# Shaping a minibinder for a DUF721 protein

The target is a DUF721 domain-containing protein from Bacteroidota.

Target sequence: MMKSRPYLSLGDAIQQFLERHGLKEKTKVQEVIAQWEQLMGKPIAGNTEKLWFNDGVLYIKMSSPVWVNELSLARGKIRELVNQRMQAPVVKEVRIF

Starting binder: MSFKEYYEEALNLMEKLKKKPGYKEIAEELFEILEEHGKDGEKNKKDLRKLIKKLKMILKFAEAEEEAEEEAEQ

A model of the two together, with the target as the first chain:
Amino acid sequence: MMKSRPYLSLGDAIQQFLERHGLKEKTKVQEVIAQWEQLMGKPIAGNTEKLWFNDGVLYIKMSSPVWVNELSLARGKIRELVNQRMQAPVVKEVRIF
Amino acid sequence: MSFKEYYEEALNLMEKLKKKPGYKEIAEELFEILEEHGKDGEKNKKDLRKLIKKLKMILKFAEAEEEAEEEAEQ
């Protein structure tokens, strides 16, 4: 049975849990992605079906092939904008579907 | 929301996470943490609210991973 230290707060236990499972960076990237409309504007955000991040790759699913083509031209800019908001080079590649 | 409402919401989110591929053991560990430390109290209410926010983000991530895997199989 796994047990935490007697005086560890719930918040501290949650932080250690996130770190043990490599979720801390994922949740931080999700916070930036939650601001997707602010980052990319309403037309792009309104046509983005799904966003997720894994192992340095930001995945963007768009609602149509036209939007996939439009965003693919801006792949490098998207990477730069996200990394600037993160203040770290966490996104290494952008894949758009 | 009250502490009890936050606690119940956290449990509901953890059950949803438990059903996602690769997250069952992670969710079970989190349930043990919450059961051991998630007692009543004003301090725990704030931490519980933060946990709920993170769970919603993790669930969105898990859902997107699941869909990406389905597309890769096609």
């Amino acid at each position: 049975m796994m047990k935490s230290r007697p005086y560890l707060s719930l918040g501290d236990a949650i932080q250690q849990f996130l770190e043990r499972h490599g979720l801390k960076e994922k949740t931080k990237v999700q916070e930036v992605i939650a601001q997707w409309e602010q980052l990319m504007g309403k037309p792009i955000a309104g046509n983005t079906e799904k966003l997720w991040f894994n192992d340095g790759v930001l995945y963007i699913k768009m609602s149509s092939p036209v939007w996939v083509n439009e965003l693919s031209l801006a792949r490098g800019k998207i990477r730069e904008l996200v990394n600037q908001r993160m203040q770290a080079p966490v996104v290494k590649e952008v894949r758009i579907f | 929301m009250s502490f009890k409402e936050y606690y119940e919401e956290a449990l509901n989110l953890m059950e949803k996470l438990k059903k996602k591929p690769g997250y069952k053991e992670i969710a079970e560990e989190l349930f043990e943490i919450l059961e051991e430390h998630g007692k009543d109290g004003e301090k725990n209410k704030k931490d519980l609210r933060k946990l709920i926010k993170k769970l919603k983000m993790i669930l969105k991530f898990a859902e997107a991973e699941e869909e990406a895997e389905e597309e890769a199989e096609q």

Every structure and outcome here is a prediction, and no binding measurement stands behind any of them.

## The middle of helix 3 and its surroundings

Q: What does M57L, in the binder's helix 3, do in round 1?

A: It is predicted to be helpful, and the mutant becomes the incumbent, the best design so far. The starting binder has no reliable placement on the target, whereas Leu57 settles against the target's Thr27, Gln30 and Glu31. Leucine is branched and less flexible than methionine, which may give this helical surface a firmer shape to fit against.

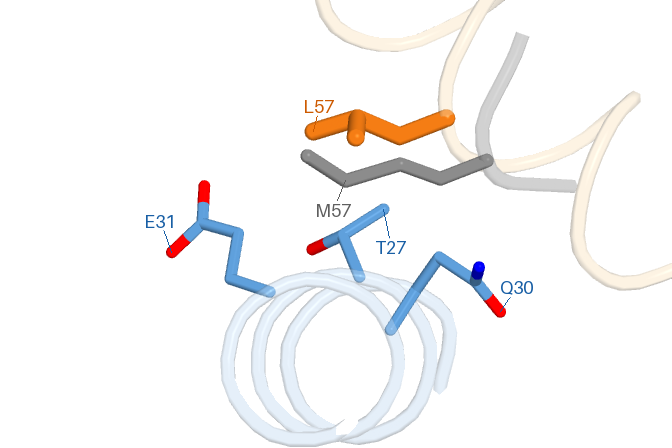
M57L beside the target's Thr27, Gln30 and Glu31, with the old side chain in gray, the new one in orange and target residues in blue. Each close-up shows one of several predicted models, with close polar atoms joined by dashes; the text follows the consensus of the predictions, so the two can differ.

Q: How does L11V+I26L+K43Q fare in round 2?

A: The combination is predicted to be harmful. In the incumbent, Ile26 of helix 2 rests on the target's Phe17 and His21, while Leu11 and Lys43 make no lasting contact. The mutant cannot be placed with confidence, and this round alone cannot say which mutation is responsible.

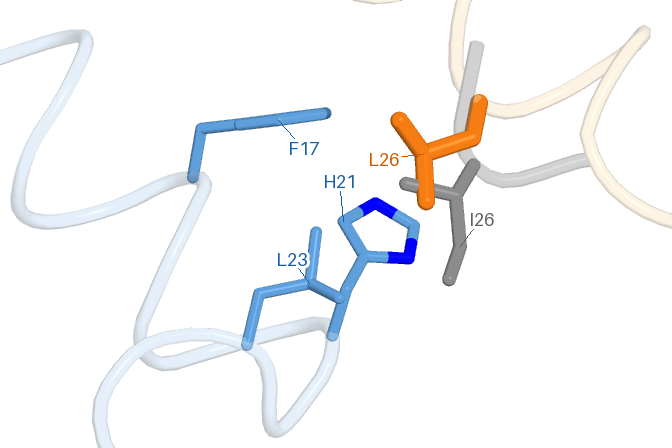
I26L with the target's Phe17, His21 and Leu23.

Q: Round 3 tries L57R+A64L, both in helix 3. What happens?

A: This pair is predicted to be very harmful. The incumbent's Leu57 lies against the target's Thr27, Gln30 and Glu31, and its Ala64 against Trp52, but the mutant has no dependable binding position. Arginine puts a long, charged chain where a compact hydrophobic one fitted, and Leu64 may crowd the tryptophan. Either could be the cause.

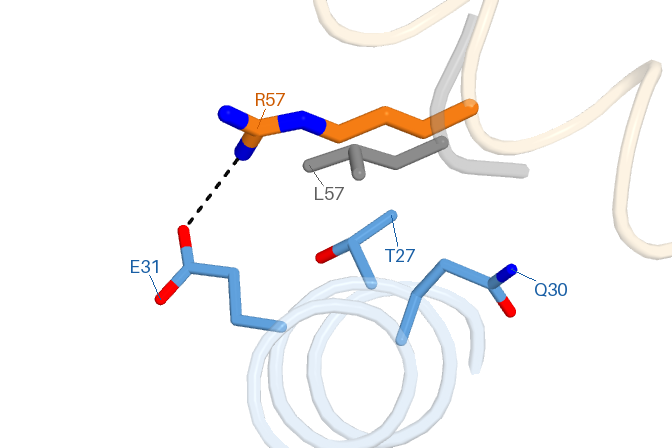
L57R with the target's Thr27, Gln30 and Glu31.

## The face of helix 2

Q: What about I26L alone, in round 4?

A: On its own, it is predicted to be harmful. Ile26 meets the target's Phe17 and His21, and with Leu26 the docking becomes uncertain. The two side chains differ in branching rather than size, so shape seems to matter in this version of the binder, though the contacts do not show why.

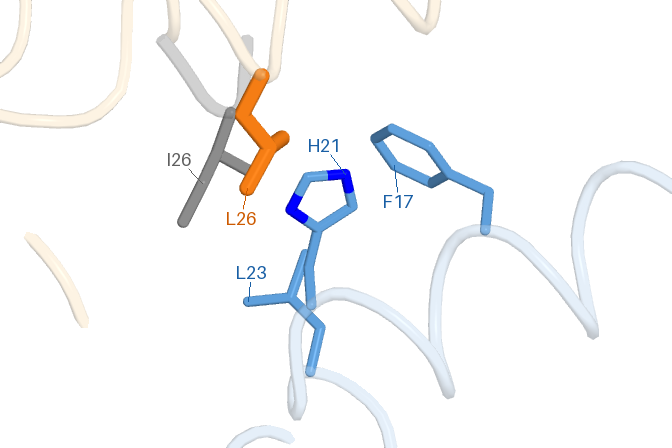
I26L near the target's Phe17, His21 and Leu23.

Q: What follows when E29R reverses a charge in round 5?

A: The reversal is predicted to be harmful. The binder's Glu29 lies against the target's Phe17 and His21, hydrogen-bonds to His21 and forms a salt bridge with Arg20. With Arg29, no clear arrangement of the complex emerges, plausibly because two positive charges would now face each other.

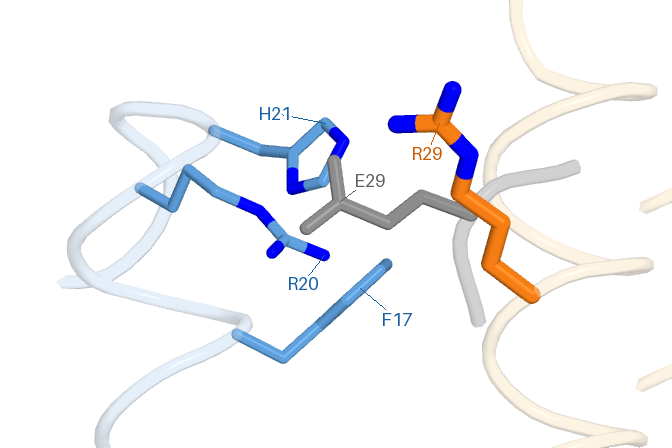
E29R with the target's Phe17, Arg20 and His21.

Q: And when E32Q removes a charge in round 6?

A: That is predicted to be harmless but no improvement, so the incumbent stays. Neither Glu32 nor Gln32 holds a steady contact with the target, which probably explains the indifference. The binder's Ile58 loses touch with the target's Leu23 at no evident cost.

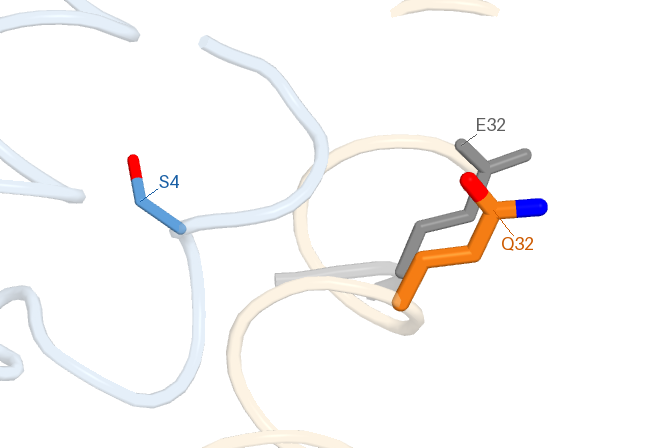
E32Q with the target's Ser4.

## Ring side chains along the interface

Q: Round 7 enlarges two rings with H37Y+F61W. What is the result?

A: The pair is predicted to be harmless, with too little change to replace the incumbent. In helix 2, His37 touches the target's Ser9 and Leu10, whereas Tyr37 reaches Leu8, Leu10 and Ala13. In helix 3, Trp61 keeps the contacts of Phe61 with the target's Lys26, Gln30 and Phe53 and adds Val29, while the binder's Ile58 parts from the target's Leu23. Touching more of the target does not necessarily improve a design.

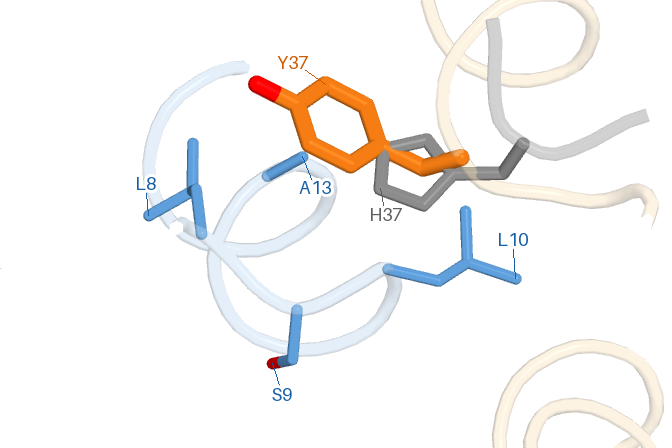
H37Y with the target's Leu8, Ser9, Leu10 and Ala13, the old binder overlaid on the new pose.

Q: Where does Y23E+L57Y lead in round 8?

A: Together they are predicted to be strongly harmful, leaving the binder without a convincing placement. Its Tyr23, in a loop, only grazes the target's Leu23 and Lys26, while Leu57 is seated against Thr27, Gln30 and Glu31. A tyrosine may be too bulky for that seat, although the new charge in the loop could also contribute.

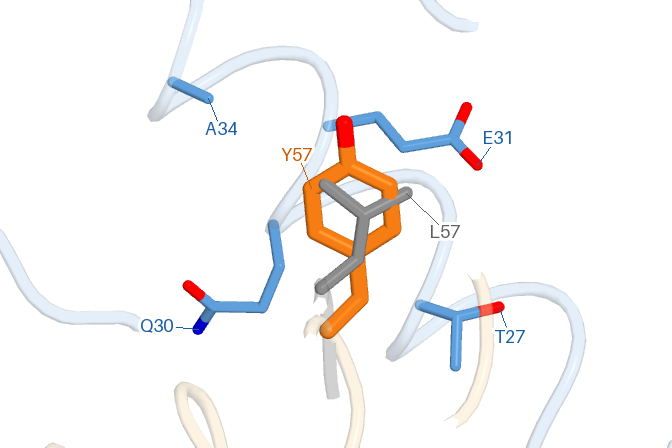
L57Y with the target's Thr27, Gln30, Glu31 and Ala34.

Q: What comes of F61I in round 9?

A: It is predicted to be very helpful, and it is carried forward. Ile61 keeps the target's Lys26 and Gln30 and exchanges Phe53 for Thr27. Elsewhere, the binder's Lys53 gains a salt bridge with the target's Glu31 and His37 reaches Ala13, while Leu34 leaves the target's Leu10 and Ile58 leaves Thr27. These scattered shifts suggest that a smaller, branched side chain lets the whole binder sit better than either aromatic ring does.

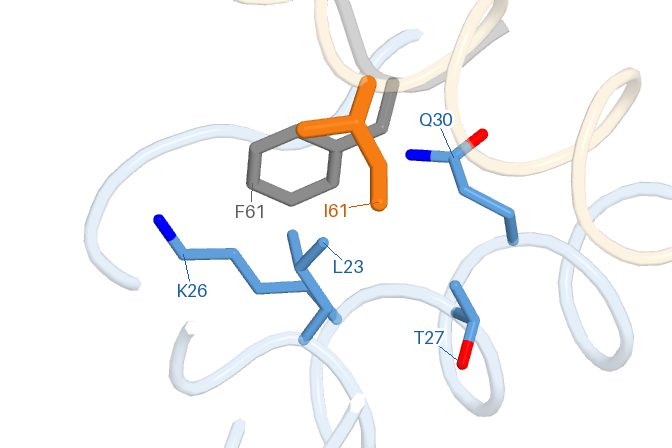
F61I with the target's Leu23, Lys26, Thr27 and Gln30, the old binder overlaid on the new pose.

Q: How does the new incumbent respond to E36Y+H37V+L51Y in round 10?

A: The set is predicted to be severely harmful. His37 spans the target's Leu8, Leu10 and Ala13, but Val37 retains only Leu10. Position 36 stays marginal, brushing the target's Tyr7 instead of Met2 and Lys3. Tyr51 adds the target's Leu10 to the Ile14 that Leu51 touches, and the binder's Lys54 and Ile58 gain Ile14 and Leu18, respectively.

However, the binder's Asp47 loses its hydrogen bond to the backbone of the target's Gly11, and Lys53 packs less closely with Glu31. The added hydrophobic contacts apparently cannot offset these losses, though no single mutation can be blamed.

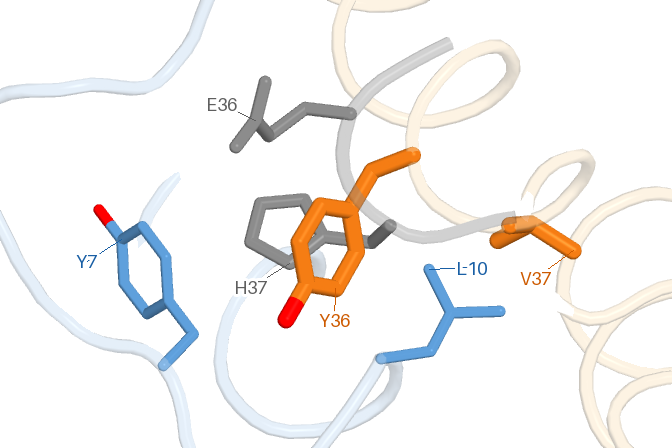
H37V and E36Y with the target's Tyr7 and Leu10, the old binder overlaid on the new pose.

## The length of helix 3

Q: Round 11 brings E65I+A68G+E71I near the binder's C-terminus. With what effect?

A: These mutations are predicted to be harmful as a group. Glu65 only skims the target's Lys26 and Asn54, and Ile65 moves against Asn54. Gly68 gives up the contact of Ala68 with that asparagine and just grazes the target's Trp52. Ile71 trades the target's Tyr59 and Phe97 for its Lys50 and Lys61, as the binder's Ala72 takes up Phe97. Farther away, the binder's Lys53 and Lys54 both lose their salt bridges with the target's Glu31, suggesting that helix 3 has shifted unfavorably.

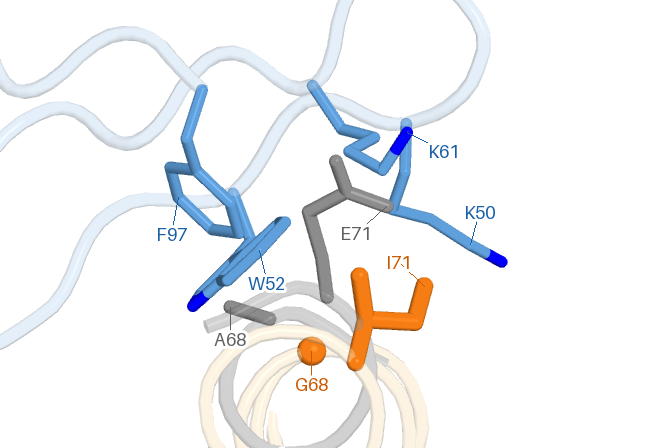
E71I and A68G with the target's Lys50, Trp52, Lys61 and Phe97, the old binder overlaid on the new pose.

Q: What does N44I+I58H do in round 12?

A: It is predicted to be highly harmful, and the binder's position becomes unresolved. In the incumbent, Asn44 touches the target's Leu10, and Ile58 its Leu23. A polar histidine is probably a poor partner for that hydrophobic surface, but N44I may share the responsibility.

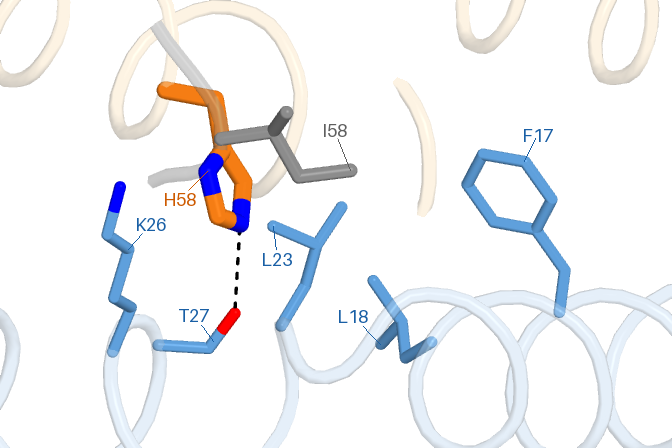
I58H with the target's Phe17, Leu18, Leu23, Lys26 and Thr27.

Q: How does K60N+E65H compare in round 13?

A: The pair is predicted to be harmful. Asn60 meets the target's Gln30 just as Lys60 does, His65 keeps a faint contact with Asn54 but none with Lys26, and the binder's Ala68 gains the target's Tyr59. Two charges are gone, but these small contact changes do not explain the result.

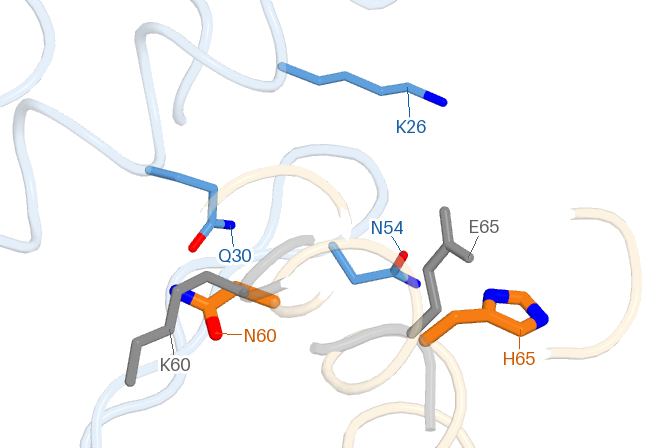
K60N and E65H with the target's Lys26, Gln30 and Asn54.

Q: What happens with just E65M, in round 14?

A: This single mutation is predicted to be very harmful. Met65 presses on the target's Asn54, which Glu65 scarcely reaches. Meanwhile, the binder's Lys53 loses packing with the target's Glu31, Lys54 loses its salt bridge to it, and Glu67 leaves the target's Trp52. Every replacement tried at position 65 removes a negative charge near the target's Lys26, so that charge may matter despite the slight contact. Only this round tests the position alone.

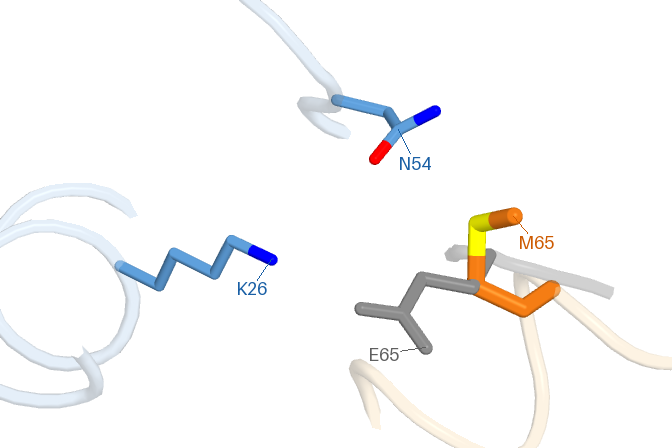
E65M with the target's Lys26 and Asn54.

## The hydrophobic patch and the target's strands

Q: What does I26L+K54V yield in round 15?

A: The pair is predicted to be helpful, and it gives a new incumbent. Leu26 keeps the target's Phe17 and His21 and adds Leu23. Val54 gives up the salt bridge of Lys54 with the target's Glu31, but retains Leu18 and adds Ile14. The binder's Lys50 also gains the target's Ile14 and Gln15.

Valine plausibly suits this hydrophobic patch better than lysine does. Yet K54V is never tested alone, and the binder has acquired Ile61 since I26L proved unfavorable in round 4. The effect of a mutation can depend on the sequence around it.

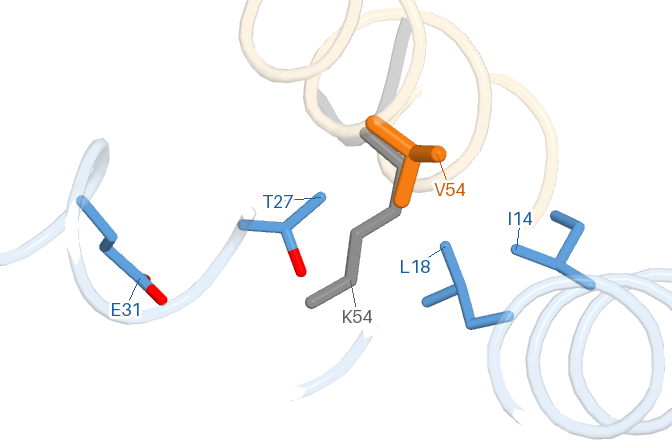
K54V with the target's Ile14, Leu18, Thr27 and Glu31.

Q: What does R49K+A64G+E71L bring in round 16?

A: The trio is predicted to be helpful, and all of it is kept. Position 49 makes no persistent contact as either arginine or lysine. Ala64 rests on the target's Trp52, while Gly64 only brushes Trp52, Phe53 and Asn54. Leu71 covers the target's Tyr59 and Phe97, where the incumbent's Glu71 meets just Phe97. Glycine may make room for the helix as leucine supplies a hydrophobic partner for those rings, but their contributions cannot be separated.

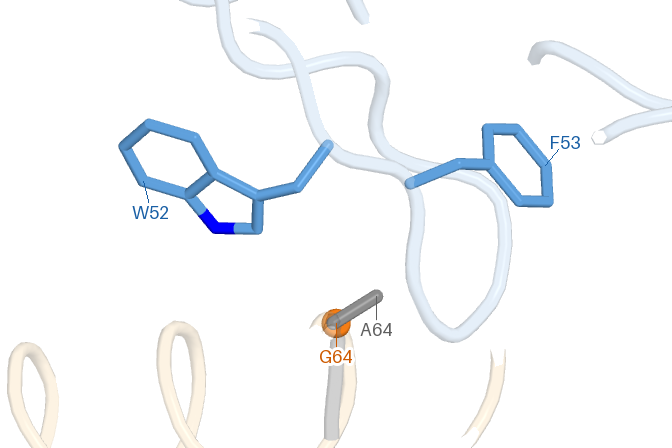
A64G with the target's Trp52 and Phe53.

## The whole interface

The best design overall carries I26L+R49K+K54V+M57L+F61I+A64G+E71L. It is predicted to be far better than the start, with a confidently modelled interface.

Final binder: MSFKEYYEEALNLMEKLKKKPGYKELAEELFEILEEHGKDGEKNKKDLKKLIKVLKLILKIAEGEEEAEELAEQ

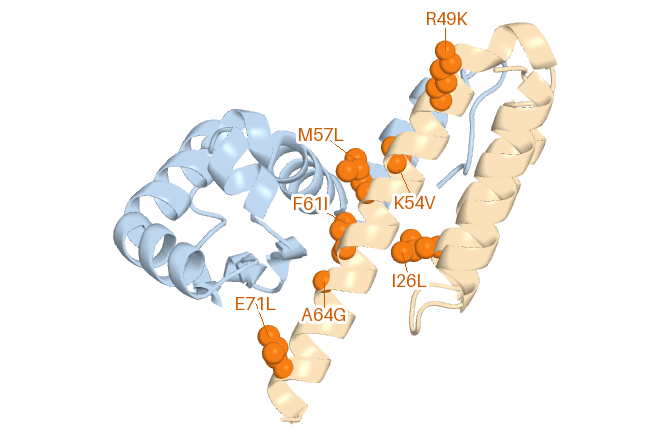
The whole final complex, with the target in pale blue, the binder in pale orange and side chains that differ from the start as orange spheres.

The predictions favor medium-sized aliphatic side chains against the target's helices. The clearest cases, each tested alone, are the binder's Leu57 and Ile61, around the target's Thr27 and Gln30. The binder's Leu26, Leu30, Ile33 and Ile58 gather around the target's Phe17, while Leu51 and Val54 cover its Ile14. On the target's strands, the favored design has small residues at binder positions 64 and 68, and Leu71 against the target's Tyr59 and Phe97.

Polar partners frame this core. The binder's Glu29 pairs with the target's Arg20 and His21, Lys53 with the target's Glu31, and Glu67 with the target's Lys50. The binder's own Lys50 hydrogen-bonds to the target's Gln15, while its His37 and Asp47 bond to the target's backbone at Leu8 and Gly11.

The predictions argue against a positive charge at binder position 29, an aromatic ring at 61 and replacing Glu65. More tentatively, since these mutations come with others, they also disfavor a bulky or charged residue at 57, a polar one at 58 and a small one at 37.